Mutating a nanobody against a Spirulina NUDIX protein

The target was a NUDIX domain-containing protein from Spirulina.

Target sequence: MAKKSKIRVIALALIHRGDDLFLSLGRDPETGREFCRALGGGVEFGETSADALRREFQEELQAELANVAYLGCIESLFTYNNIPHHEIIQLYRADFVDQKFYDLDVITFHEGDGCAKAERTKEARWIPLGELQTNPDRLVPAACWQYLDELAL

Starting nanobody, numbered sequentially rather than by an antibody scheme: DVQLVESGGGLVHPGGSLRLSCAASGRTSGILIMGWFRQAPGKDREFVAAILLSIGRTYYADSVQGRFTISRDNDKNSVYLQMNSLKPEDTAVYYCAAYALSPNGNWDGLEEYWGRGTQVTVSS

In silico complex, binder last:
Amino acid sequence: MAKKSKIRVIALALIHRGDDLFLSLGRDPETGREFCRALGGGVEFGETSADALRREFQEELQAELANVAYLGCIESLFTYNNIPHHEIIQLYRADFVDQKFYDLDVITFHEGDGCAKAERTKEARWIPLGELQTNPDRLVPAACWQYLDELAL
Amino acid sequence: DVQLVESGGGLVHPGGSLRLSCAASGRTSGILIMGWFRQAPGKDREFVAAILLSIGRTYYADSVQGRFTISRDNDKNSVYLQMNSLKPEDTAVYYCAAYALSPNGNWDGLEEYWGRGTQVTVSS
Repeated sequence: MAKKSKIRVIALALIHRGDDLFLSLGRDPETGREFCRALGGGVEFGETSADALRREFQEELQAELANVAYLGCIESLFTYNNIPHHEIIQLYRADFVDQKFYDLDVITFHEGDGCAKAERTKEARWIPLGELQTNPDRLVPAACWQYLDELAL
Repeated sequence: DVQLVESGGGLVHPGGSLRLSCAASGRTSGILIMGWFRQAPGKDREFVAAILLSIGRTYYADSVQGRFTISRDNDKNSVYLQMNSLKPEDTAVYYCAAYALSPNGNWDGLEEYWGRGTQVTVSS
């Protein structure tokens, strides 16, 4: 009876390098759908979503963020690995403080619950906006497309 | 629903030019991206060009870069493809595509809309 379906509050950052977006790569093992998503993570009790964003980037990438600015809220309901998810996403724009992140083609990071038992490694890449425009369904959540005009592209 | 109507196709000699138009009607306020794809006989449909309507950012397939230009006219809910320096390998049916957010949610991705296509033939 007590299936725990939770609404999660997530903070995500749209970071760009010219016309490229910094996105994590994923694939749904049930459907085979490949997708791209801005990086971030869950908001914990007692922190603001902006603080959660900074903490997640520090934990996952050892990356400090600058110019963090709130863009808006996305309600995201989706199925992944045959499990329904419900997220309230606090979307931000941001920049990396350390210029090295702009020079790397691929960044491997550990996506986890913060306990560093991470057997889950993920890749993030700079993906050209034009590549996304050829198959726009790859960028999730789809409402991120609405916020691209607020980036300095 | 969004409906897309293409026009401007035809027969042209190599080196010539054509201008394709795509007029969108219906629920156009939700459209985020419009673009052009083409399909030659016996080949898969391929991307040609796209434009992000909010900021006007354009993107082109390598095979048409420098020869084709996509543009928009927000007042007419239309996009255009100016095709210059046409080659026989550009012969195809050209399809207009639009990608829109669903009015009832964002979790299933974008809704895709396609026109019926317009034939472009480049022949001596």

Every structure and outcome here was computed, and none was measured in the laboratory.

1. Following I33V, the target was predicted to be bound about as well as by the starting design, which remained the baseline. In the binder's CDR1 loop, Ile33 rested on target Pro136 and Trp145. Valine, one carbon smaller, reached both, so that carbon seemed dispensable.

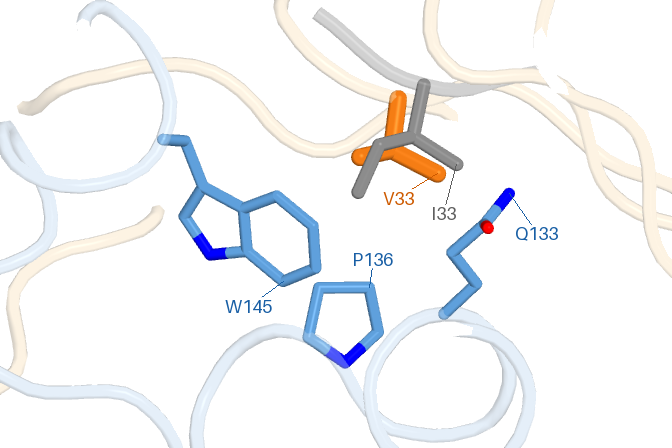
I33V, with the old side chain in gray, the new one in orange, and target Gln133, Pro136 and Trp145 in blue. Each close-up shows one of several predicted models, with close polar atoms joined by dashes; the text follows the consensus of the predictions, so the two can differ.

2. With I51S included, the binder was expected to track the baseline closely. This CDR2 position only grazed target Gln133, whether hydrophobic or polar, which suggested a minor role at the interface. Isoleucine stayed.

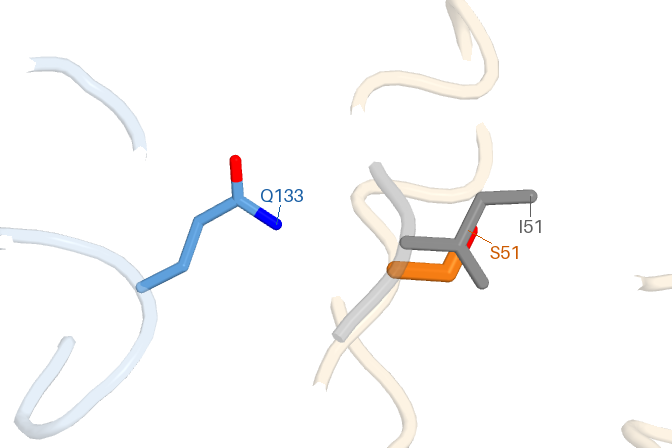
I51S beside target Gln133.

3. The I55V variant kept roughly the baseline's predicted affinity and was not adopted. Ile55 in CDR2 lay against target Asp149 and Leu153, while the shorter valine reached only Asp149. The contact with the target's terminal leucine apparently counted for little.

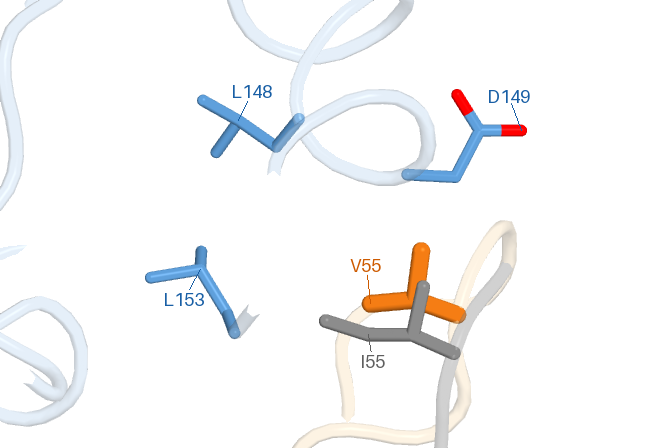
I55V with target Leu148, Asp149 and Leu153.

4. After A50L, modelled binding was weaker than the baseline's. Ala50 in CDR2 made only glancing contact with target Gln133. Leucine may have crowded that spot, but the variant could not be placed reliably on the target, so its contacts offered no explanation.

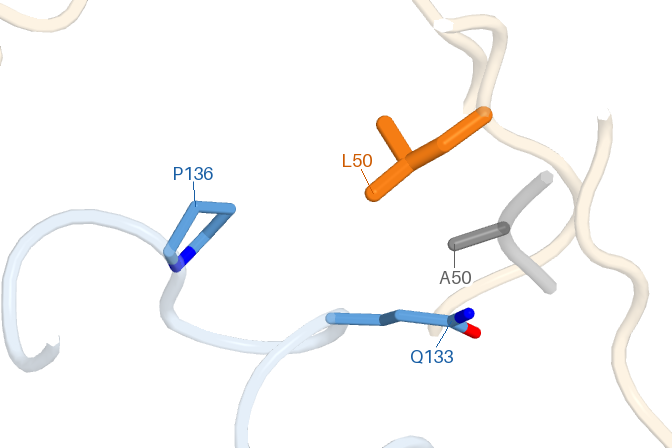
A50L near target Gln133 and Pro136.

5. Carrying N106W, the binder was predicted to perform much like the baseline. Asn106 in CDR3 touched target Ala143, whereas tryptophan lay against Leu77 on a target strand. The large ring seemed to trade one contact for another, and asparagine was retained.

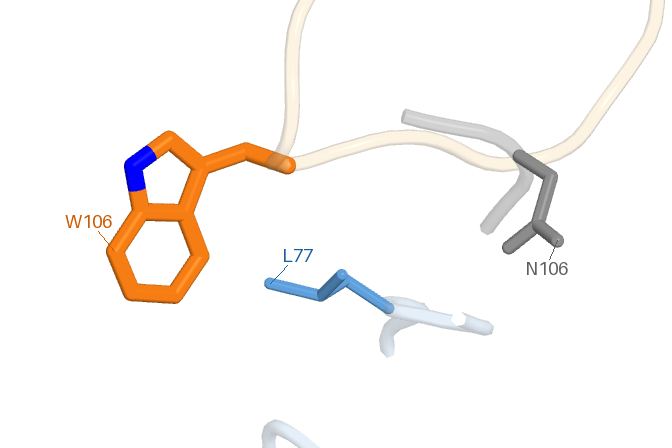
N106W and target Leu77, with the old binder overlaid on the new pose.

6. The L101M variant held about the same computed affinity as the baseline. Leu101 in CDR3 covered Ala142, Ala143 and Gln146 on a target helix. Flexible methionine gave up Gln146 but kept both alanines, perhaps the contacts that mattered more. The baseline was unchanged.

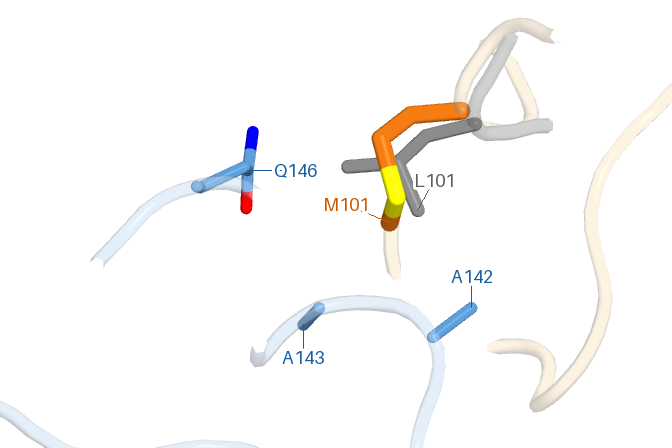
L101M with target Ala142, Ala143 and Gln146.

7. Following Y99H, the target was expected to be held about as well as before. Both rings at this CDR3 position sat against target Pro136, in keeping with proline's tendency to pack on aromatic faces. A new contact between binder Tyr59 and target Glu131 brought no clear benefit, and Tyr99 stayed.

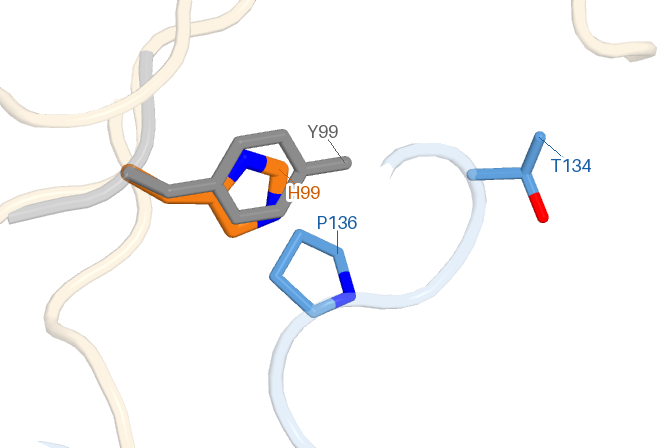
Y99H beside target Thr134 and Pro136.

8. With L101F in place, predicted binding stayed close to the baseline. Phenylalanine met the same target residues as leucine: Ala142, Ala143 and Gln146. Leucine was kept, though the patch appeared to accept hydrophobic side chains of several shapes.

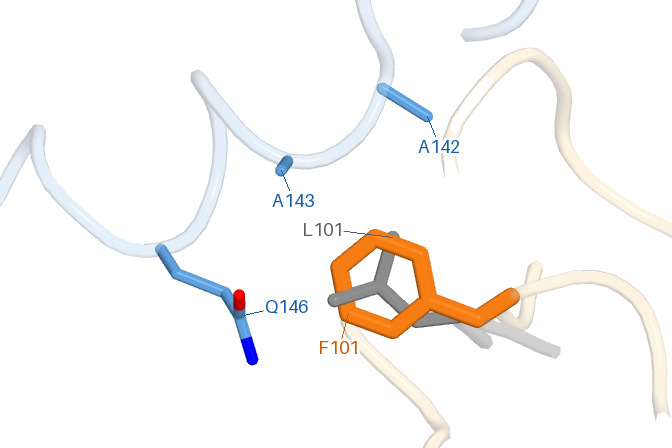
L101F with target Ala142, Ala143 and Gln146.

9. The L52I variant gained greatly in predicted affinity and became the baseline. Leu52 in CDR2 had touched target Trp145 and Leu148. Isoleucine kept both and added Leu129 and Gln133, bridging two helical stretches, while binder Ile55 exchanged target Leu153 for Leu148. Leucine and isoleucine are the same size, so the gain probably came from shape, with branching nearer the backbone fitting this largely hydrophobic patch better.

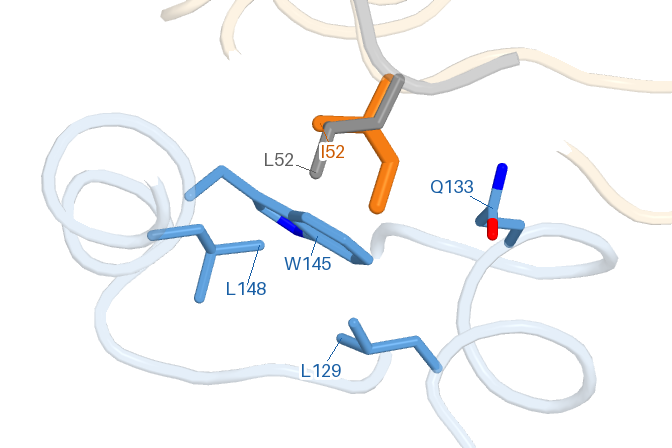
L52I among target Leu129, Gln133, Trp145 and Leu148.

10. After S54G, the target was predicted to be bound less well than by the new baseline. Ser54 in CDR2 only brushed target Trp145 and Asp149, and glycine made no lasting contact. However, binder Ile52 also lost target Leu129 and Leu148, and binder Arg57 lost its packing against target Asp19. Glycine's flexibility may have loosened the loop that positioned them.

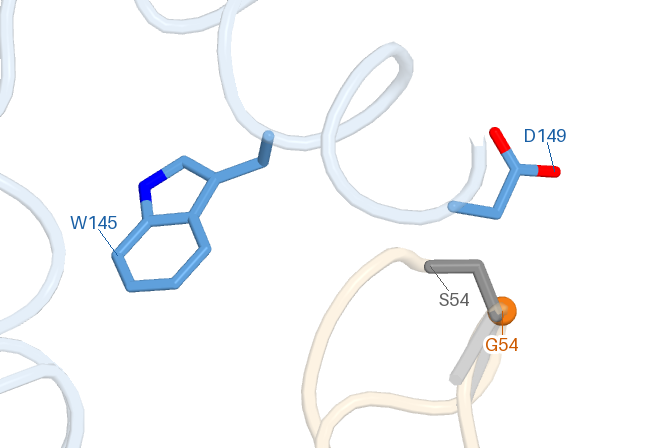
S54G near target Trp145 and Asp149.

11. With L110F included, the binder was expected to underperform the baseline. Leu110 in CDR3 nestled against target Pro136 and Ala142, with a backbone hydrogen bond to Asp137. Phenylalanine touched all three but lost that bond. Although contacts appeared elsewhere, binder Phe47 left target Thr134 and binder Ile52 left target Leu148, suggesting that the bulkier ring disturbed the wider fit.

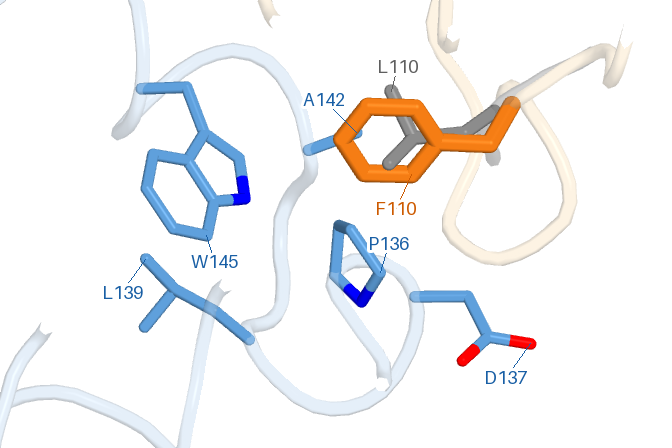
L110F with target Pro136, Asp137, Leu139, Ala142 and Trp145.

12. The L32W variant suffered a large loss of predicted affinity relative to the baseline. Leu32 in CDR1 had leaned on target Trp145 and Gln146. With tryptophan, no dependable bound arrangement emerged, so excess bulk was a plausible cause that the contacts could not confirm.

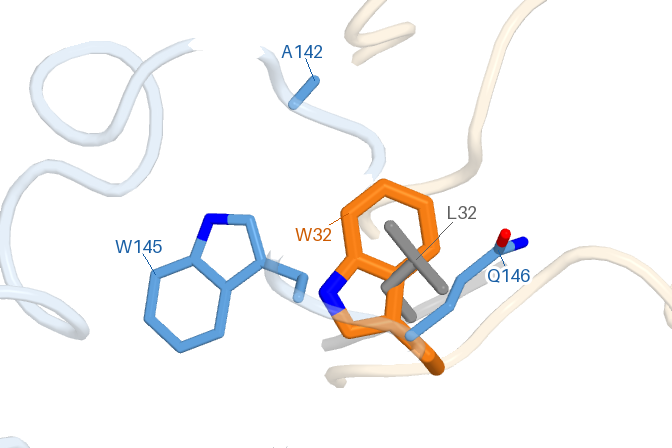
L32W near target Ala142, Trp145 and Gln146.

13. Following W107P, computed binding fell below the baseline. Trp107 in CDR3 had only skimmed target Leu77. Proline met target Glu75 and Ser76 and made a backbone-to-backbone hydrogen bond with Ala143, but binder Asp108 lost its contact with target Pro141. The new contacts did not explain the decline; proline's rigid ring may have constrained the loop unfavorably.

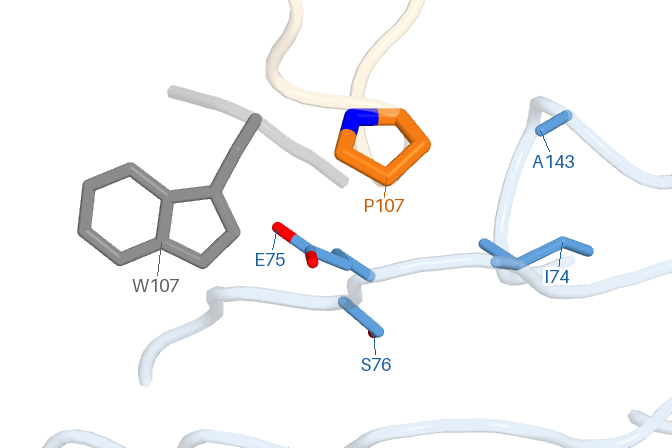
W107P with target Ile74, Glu75, Ser76 and Ala143, the old binder overlaid on the new pose.

14. Carrying D108S, the binder was predicted to outbind the baseline, and the mutation was kept alongside L52I. Asp108 in CDR3 had touched target Pro141 and hydrogen-bonded with Ser76 and the backbones of Leu77 and Ala142. Serine instead rested on Ser76, bonding to the Leu77 backbone through its side chain and to the Ala142 backbone through its own. Its neighbors also gained bonds to the target's backbone, Asn106 at Leu77 and Trp107 at Glu75 and Ala142. A small, uncharged residue probably let the loop settle between strand and helix.

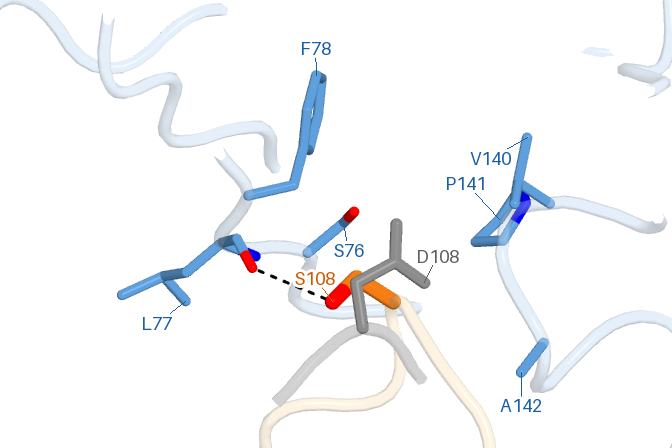
D108S with target Ser76, Leu77, Phe78, Val140, Pro141 and Ala142.

15. The W107Q variant gained predicted affinity and became the next baseline. By then, binder Trp107 lay against target Ala143 and Gln146, its backbone bonded to those of Glu75, Ala142 and Ala143. Glutamine preserved those bonds, packed against target Ile74 and Ala143, and added a side-chain hydrogen bond to the Glu75 backbone. A slender amide seemed to suit the strand's available backbone groups better than a broad ring.

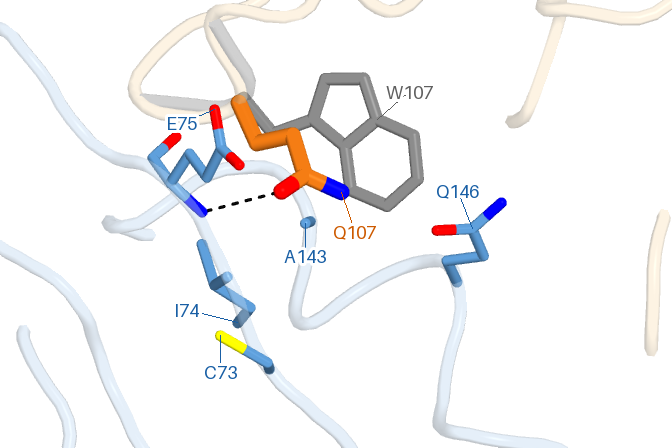
W107Q with target Cys73, Ile74, Glu75, Ala143 and Gln146.

16. After I52S, the target was expected to be bound more weakly than by that baseline. Binder Ile52 had spanned target Leu129, Gln133, Trp145 and Leu148, whereas small, polar serine scarcely reached Gln133. This supported the idea that the patch needed a well-fitting hydrophobic group.

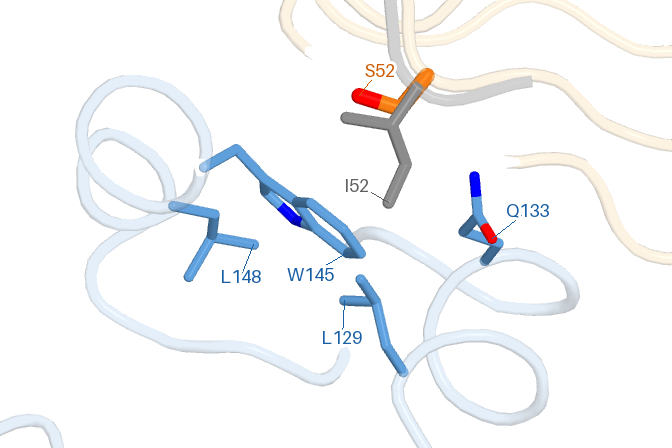
I52S among target Leu129, Gln133, Trp145 and Leu148.

17. With A50L introduced into the updated baseline, the binder was again predicted to underperform. Leucine pressed against target Gln133, which alanine had hardly reached, and binder Ser54 gained a hydrogen bond to the backbone of target Trp145. However, the backbone of binder Arg57 lost its bond to Gln133. The added bulk may have disrupted a better arrangement, and alanine stayed.

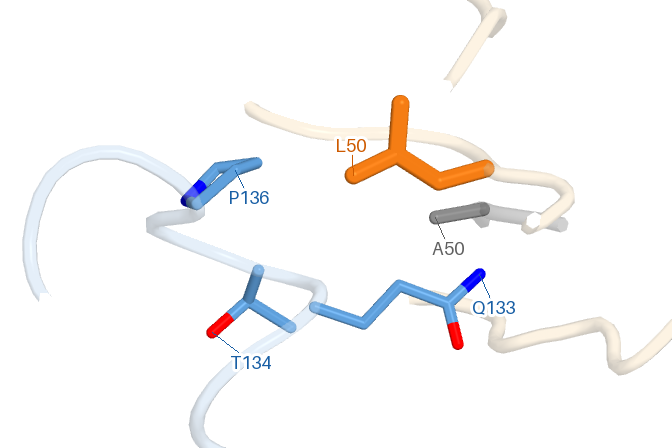
A50L near target Gln133, Thr134 and Pro136.

The best design overall combined L52I, D108S and W107Q. It was predicted to bind far better than the starting nanobody, with a confidently modelled interface.

Final sequence: DVQLVESGGGLVHPGGSLRLSCAASGRTSGILIMGWFRQAPGKDREFVAAIILSIGRTYYADSVQGRFTISRDNDKNSVYLQMNSLKPEDTAVYYCAAYALSPNGNQSGLEEYWGRGTQVTVSS

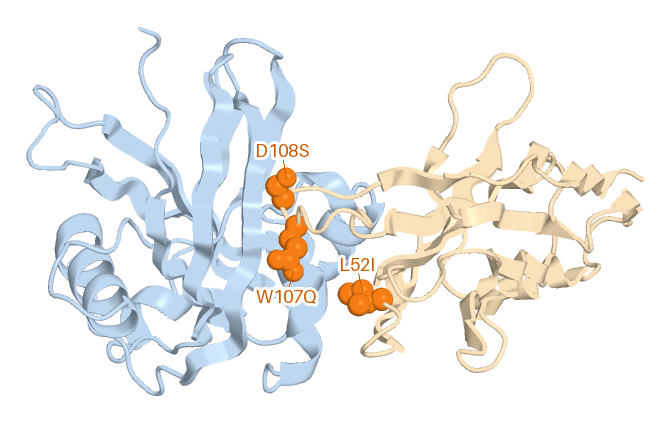
The whole final complex, with the target in pale blue, the binder in pale orange, and the side chains changed from the start as orange spheres.

Against this target's helices, the predictions favored closely fitted hydrophobic side chains. The clearest case was binder Ile52, which spanned target Leu129, Gln133, Trp145 and Leu148 and did better than leucine or serine. Around it, binder Leu32 and Ile33 met target Trp145, and binder Leu110 covered target Pro136 and Ala142. There was latitude for isoleucine or valine at binder positions 33 and 55, tyrosine or histidine at 99, and leucine, methionine or phenylalanine at 101. Binder Phe47 and Tyr59 rested on target Thr134, and binder Arg57 formed a salt bridge with target Asp19, though these positions were never varied.

Between the target's strand at Ile74 to Phe78 and its helix at Ala142 and Ala143, the predictions favored neutral, polar CDR3 residues able to hydrogen-bond with the backbone, namely glutamine at 107 and serine at 108. They disfavored added bulk at binder positions 32, 50 and 110, a small polar residue at 52, glycine at 54 and proline at 107.